Interviewer: An arginine sits on a target helix, right where the binder's sheet and short helix meet it. The target is a YgiT-type zinc finger domain-containing protein from Clostridia, possibly just one domain of it.

The target sequence is MKNDQSICPVCGGTLEEKLIQLDFRYKGRLIVIEGVPAQVCKDCGEQLISARTSKDIDVLLDSDIKPIKQINVPVLPFRHIAQA

The starting design, an 88-residue minibinder, is GEIVEIEGIEFEVERYPSGKIYIMAPDAMDVPMPPYYNKEPSPGIYIYFIGEVVIIDLGVVNIYIAKSDVDKAERIIEELKRRGIINV

Computed backbone of the complex, before any changes:
Amino acid sequence: MKNDQSICPVCGGTLEEKLIQLDFRYKGRLIVIEGVPAQVCKDCGEQLISARTSKDIDVLLDSDIKPIKQINVPVLPFRHIAQA
Amino acid sequence: GEIVEIEGIEFEVERYPSGKIYIMAPDAMDVPMPPYYNKEPSPGIYIYFIGEVVIIDLGVVNIYIAKSDVDKAERIIEELKRRGIINV
């Protein structure tokens, strides 16, 4: 077996290959991409993708692919006071 | 994609129907990097240092090189222009 035990650059822990979900702002919209191949640290949760995966996401964001679903995202103002 | 050698690097060039061009050093493309956040299109020229990868964003052209090659960046851009591979 081979065992490509990559070491997390943040905490020194063990990286595990996983499919993850990423969110981006792109052309004024919040976009979520599911199923992104990544390495995720078992100890601290740091997520890493290859530069090729990053390029493929950029290509995907410029494509005509249709979203598979929509989500609702709350938008909160940074106004911590409401005076009575 | 075509392969072009500049500064001792064999770049792969990919062109997409959107007009976008990716110019990719092989020693950069498998390097792990943190994911991008907030990828908004912006006017101008940007150079992103993301872990051990450098992404030179010229708008419709993105160039990926290893951080160890960053000192070659200006010469790479100028040679790409001289050869007519990019027009920026």

How do they fit together?

Designer: Every structure here, and every gain, loss or tie, is a computational estimate rather than a measurement. That arginine is R52. The binder's E12 and E14 form salt bridges with the target's R52 and K55, while its M29 rests against A51 and R52. A long binder loop then runs past the target's I49 and along the strand carrying F24.

Interviewer: Would the M33N variant outcompete the starting design?

Designer: No, it is predicted to lose. The binder's M33 makes a backbone hydrogen bond with the target's I49 and nestles against I49, A51 and S54. With asparagine, no reliable bound arrangement emerges. A short polar side chain probably cannot fill this largely nonpolar spot. We keep the starting design.

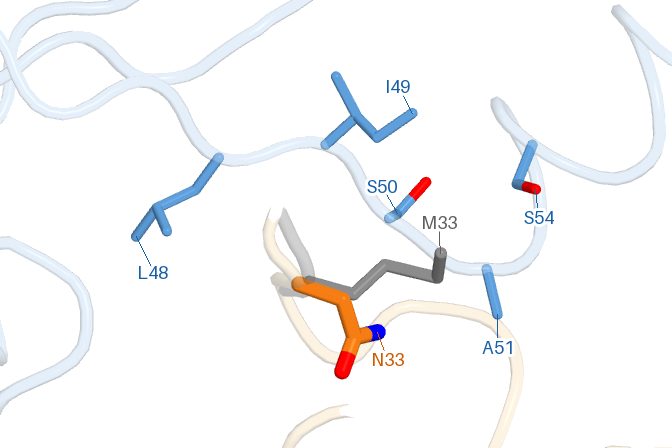
M33N beside the target's I49, A51 and S54, with the old side chain gray, the new one orange and target residues blue. Throughout, dashed lines are the polar contacts of just the one model drawn; the text counts only contacts that most of the models share.

Interviewer: Tell me whether Y37K affects binding.

Designer: It seems to: predicted binding improves. The binder's Y37, in the long loop, only grazes the target's D23. Lysine forms a salt bridge with D23, hydrogen bonds to its backbone and lies against F24. Its charged tip and hydrocarbon stem appear to suit an acid next to an aromatic ring. This becomes the current lead.

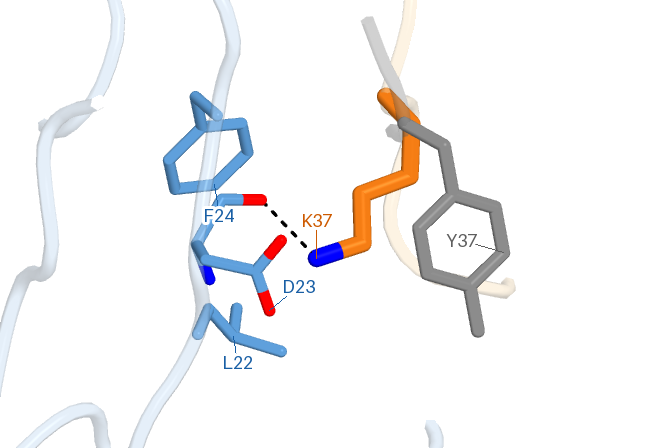
Y37K with the target's L22, D23 and F24.

Interviewer: Is the effect of G51F on affinity positive, negative or null?

Designer: Positive, in the prediction. The binder's G51, in another loop, has no lasting contact. Phenylalanine reaches the target's P9 and L48, and covering that hydrophobic patch is the likely benefit. G51F joins the current lead.

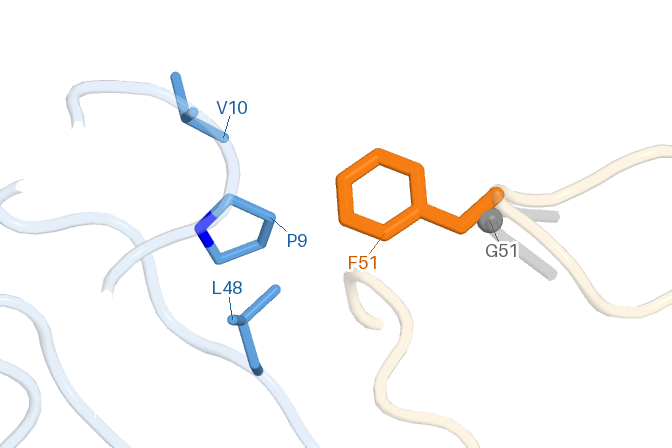
G51F with the target's P9, V10 and L48.

Interviewer: Would M29Y beat the current lead?

Designer: No, it is expected to lose by a wide margin. In the binder's short helix, tyrosine keeps methionine's backbone hydrogen bonds to the target's A51 and R52, but stops nestling against A51. The binder's E12 also loses its bridge to R52, though new polar contacts appear elsewhere. That hardly explains so large a drop; perhaps a rigid ring fits poorly where a flexible chain can adapt. M29 stays.

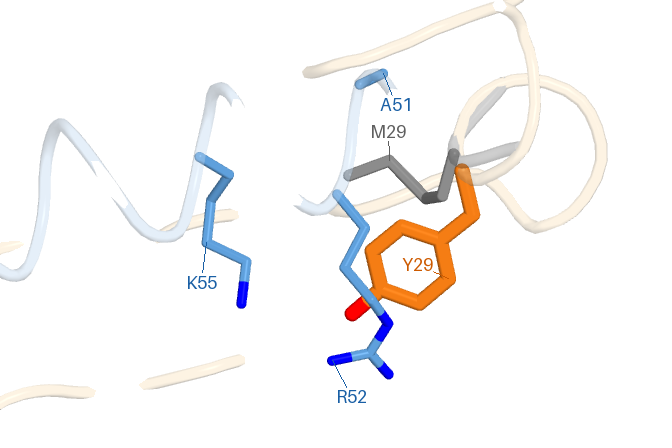
M29Y with the target's A51, R52 and K55.

Interviewer: Does M24E change how well it binds?

Designer: It doesn't appear to, going by the predictions. On the binder's sheet, M24 leans on the target's K55. Glutamate forms salt bridges with R52 and K55, but the binder's E12 loses its own with R52. The new pairing may simply replace an existing one. The current lead stands.

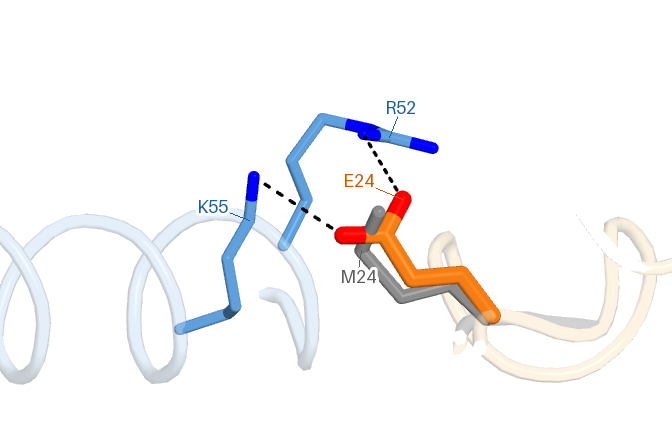
M24E with the target's R52 and K55.

Interviewer: Are E12K and V31Q together positive, negative or null?

Designer: Their computed effect is positive. Lysine at strand position 12 gives up the bridge to the target's R52, and the binder's D30 takes over that partner. In the loop, Q31 keeps valine's backbone hydrogen bond to the target's A51. R52 may be better served by D30, but neither mutation can be credited alone. Both enter the current lead.

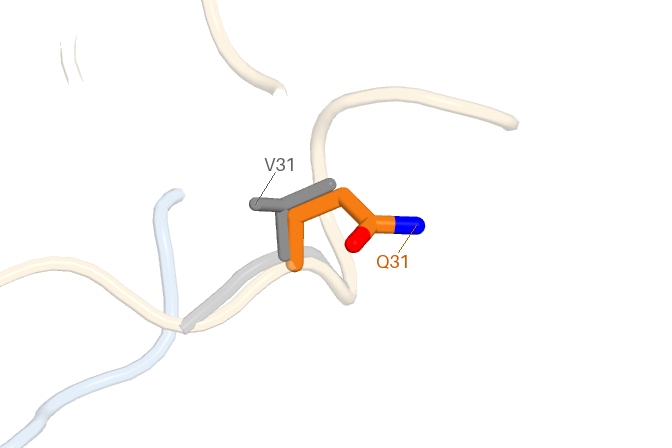
V31Q, with no target residue close enough to draw.

Interviewer: Would a variant with S18K and P35L outcompete the current lead?

Designer: No, it is predicted to fall behind. Both are in binder loops. S18 sits against the target's D62, whereas lysine only brushes it, with no salt bridge. L35 touches the same target residues as proline: L22, Q47 and I49. Losing proline's stiffness could matter, but the mutations cannot be separated. Neither is kept.

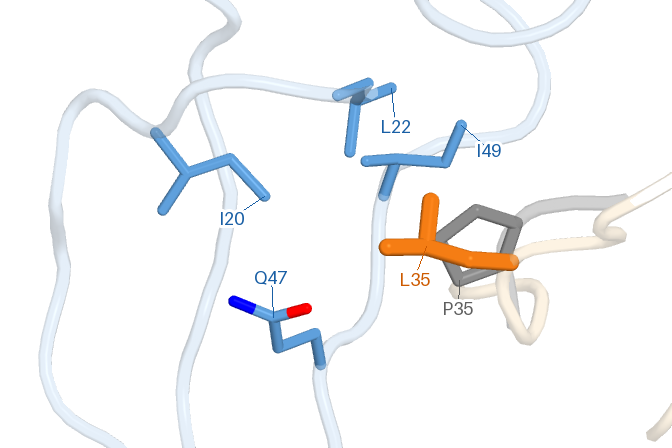
P35L with the target's L22, Q47 and I49.

Interviewer: Tell me whether M24A affects binding.

Designer: Predicted binding stays about the same. Alanine gives up the contact with the target's K55 at no evident cost. Since glutamate also ties, this binder side chain seems to contribute little. The current lead retains M24.

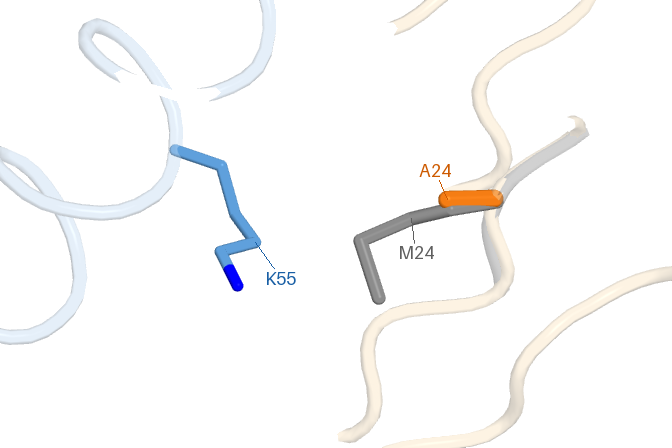
M24A with the target's K55.

Interviewer: Which way does S42K move affinity?

Designer: Upward, by the computed estimate. Neither serine nor lysine at this binder loop position holds a contact with the target. Elsewhere, the binder's D30 gains a backbone hydrogen bond with the target's K2, and its P32 and P41 meet the target's M1 and Y26. Some contacts of the binder's K39 and E40 disappear. The loop may settle differently, but there is no direct explanation. S42K is carried forward.

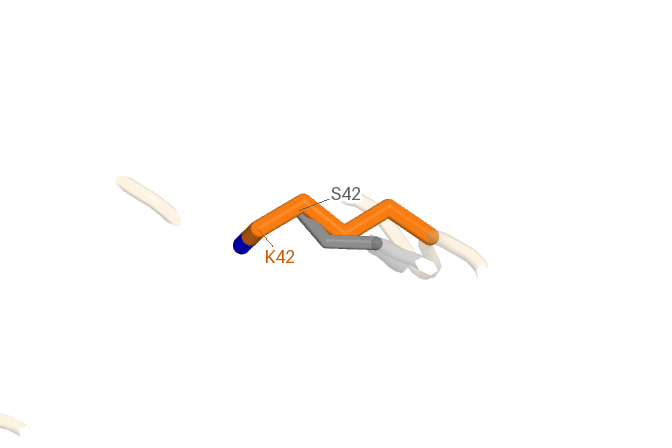
S42K, with no target residue near enough to show.

Interviewer: Would P41L outcompete the current lead?

Designer: No, the modelled variant loses. The binder's P41 lies against the target's Y26 and K27, while leucine makes no lasting contact. Further back, the binder's K37 loses its hold on F24 and the D23 backbone. Proline plausibly shapes this stretch to follow the target, so it stays.

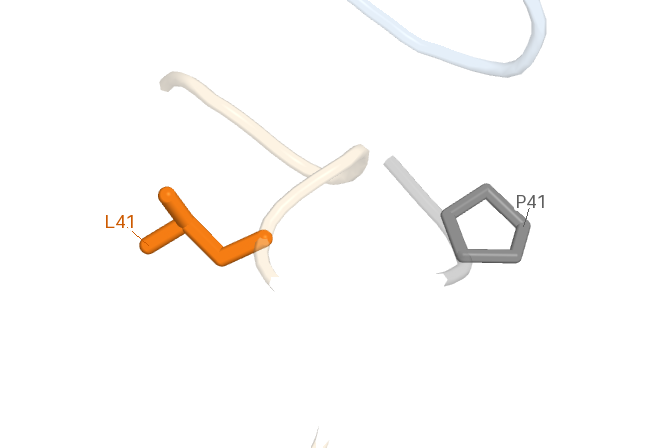
P41L, with the old binder laid onto the new pose and no target residue close enough to draw.

Interviewer: Does P34Y make a difference to binding?

Designer: It seems to: predicted binding weakens. The binder's P34 only skims the target's E46, Q47 and L48, whereas tyrosine presses against V10, E46 and L48. Along the loop, however, K37 loses the target's F24 and the D23 backbone, even as backbone bonds to R25 form. I infer that the local gain pulls the loop out of its preferred position. We keep P34.

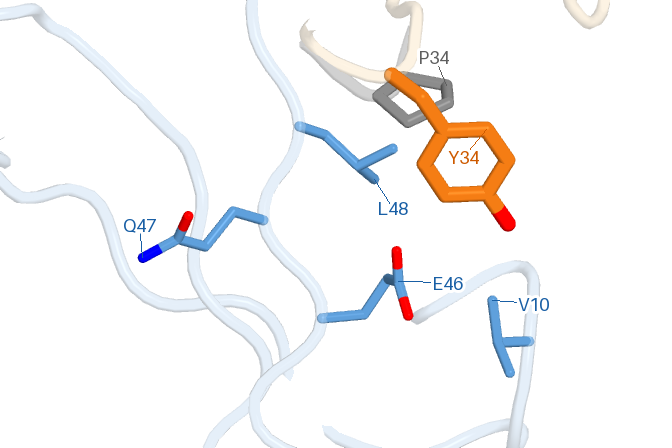
P34Y with the target's V10, E46, Q47 and L48.

Interviewer: Is E10K positive, negative or null?

Designer: Null, as computed. Neither side chain at this binder strand position engages the target, which probably explains why reversing the charge matters so little. The current lead is unchanged.

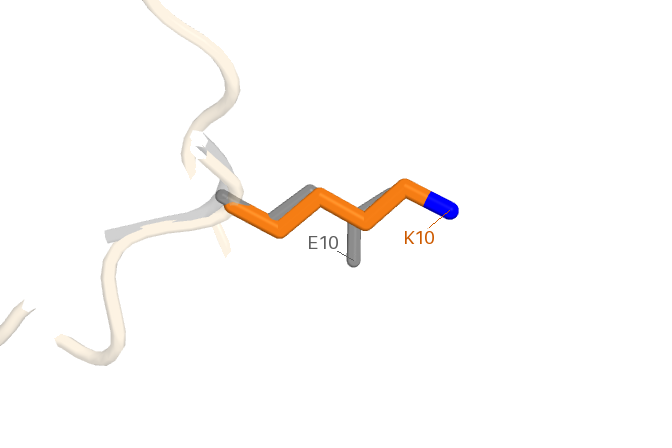
E10K, with no target residue within drawing range.

Interviewer: Would K12E combined with P34Y beat the current lead?

Designer: No, it is expected to lose. The restored E12 bridges to the target's R52, displacing the binder's D30. Y34 again reaches the target's V10, E46 and L48, and the binder's K37 again loses its bond to the D23 backbone. P34Y is unfavorable alone, so this says little about K12E except that it offers no rescue. Neither is adopted.

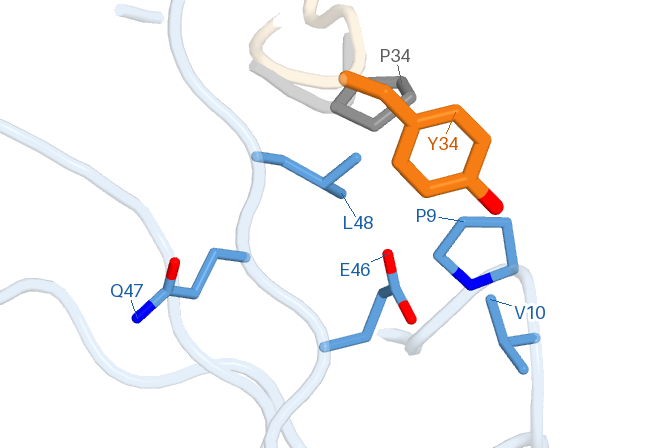
P34Y in the double variant, with the target's V10, E46 and L48.

Interviewer: Tell me whether I23V affects binding.

Designer: Not noticeably, in the prediction. Neither residue at this binder strand position has a steady target contact, and both are branched hydrophobics that suit a sheet. I23 stays.

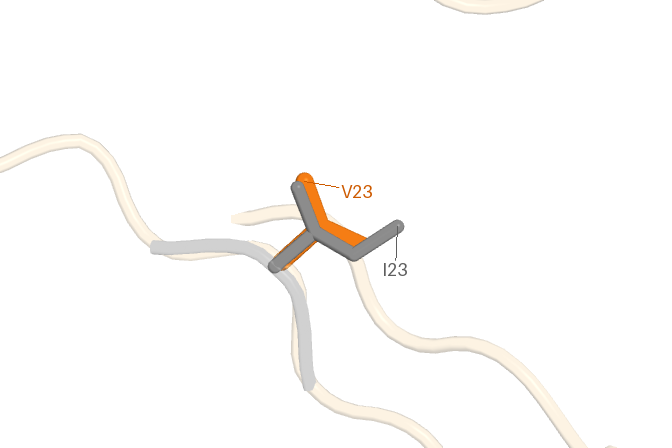
I23V, with no target residue close enough to appear.

Interviewer: What is the effect of I50L on affinity?

Designer: The predicted effect is null. This binder strand position neighbors F51, but neither isoleucine nor leucine engages the target consistently. A few contacts elsewhere fade without apparent cost. The current lead keeps I50.

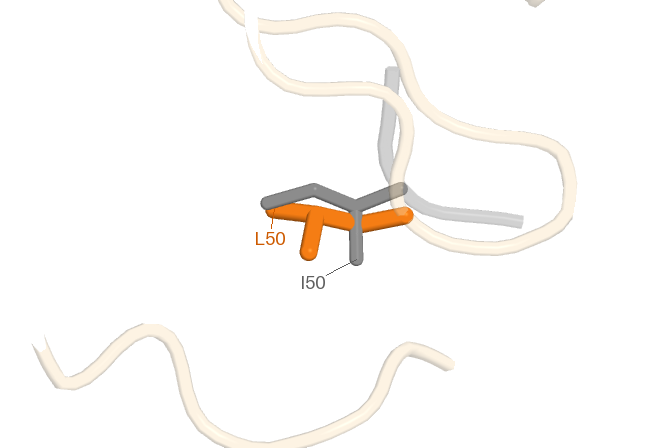
I50L, with no target residue near enough to draw.

Interviewer: Would E14D outcompete the current lead?

Designer: No, it is predicted to bind less well. Aspartate on the binder's strand keeps the salt bridge with the target's K55, but the binder's Y64 loses contact with K55, and its M29 with A51. The shorter acid may hold the lysine in a less useful position. E14 stays.

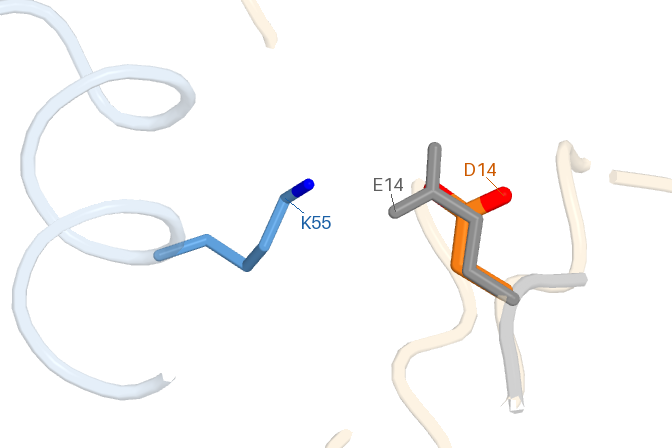
E14D with the target's K55.

Interviewer: Which design comes out best overall?

Designer: The one carrying E12K, V31Q, Y37K, S42K and G51F. It is predicted to bind far better than the starting design, with a confidently modelled interface.

Its sequence is GEIVEIEGIEFKVERYPSGKIYIMAPDAMDQPMPPYKNKEPKPGIYIYFIFEVVIIDLGVVNIYIAKSDVDKAERIIEELKRRGIINV

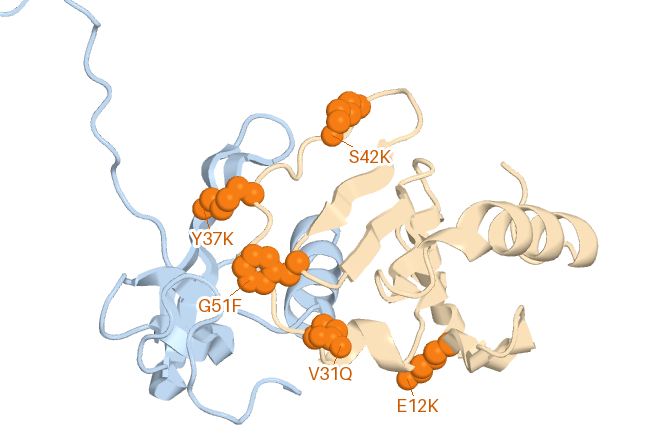
The whole final complex, with the target pale blue, the binder pale orange and side chains that differ from the start as orange spheres.

Interviewer: So what does this target want from a binder?

Designer: The predictions favor nonpolar contact around the target's I49 and A51, supplied by flexible methionines at binder positions 29 and 33 and supported by backbone hydrogen bonds. They also favor a large hydrophobic side chain at binder position 51, covering the target's P9 and L48.

Charges do best with a specific partner: the binder's K37 with the target's D23, and E14, at full glutamate length, with K55. The best model also pairs the binder's D30 with R52 and K39 with D58. Lysine at binder position 42 is favored, apparently indirectly, while positions 10, 23, 24 and 50 tolerate the mutations tried.

The predictions argue against a short polar residue at binder position 33, tyrosine at 29, and replacing the loop prolines at 34 and 41 with bulkier residues. An added contact seems to help only if the rest of the interface stays well seated.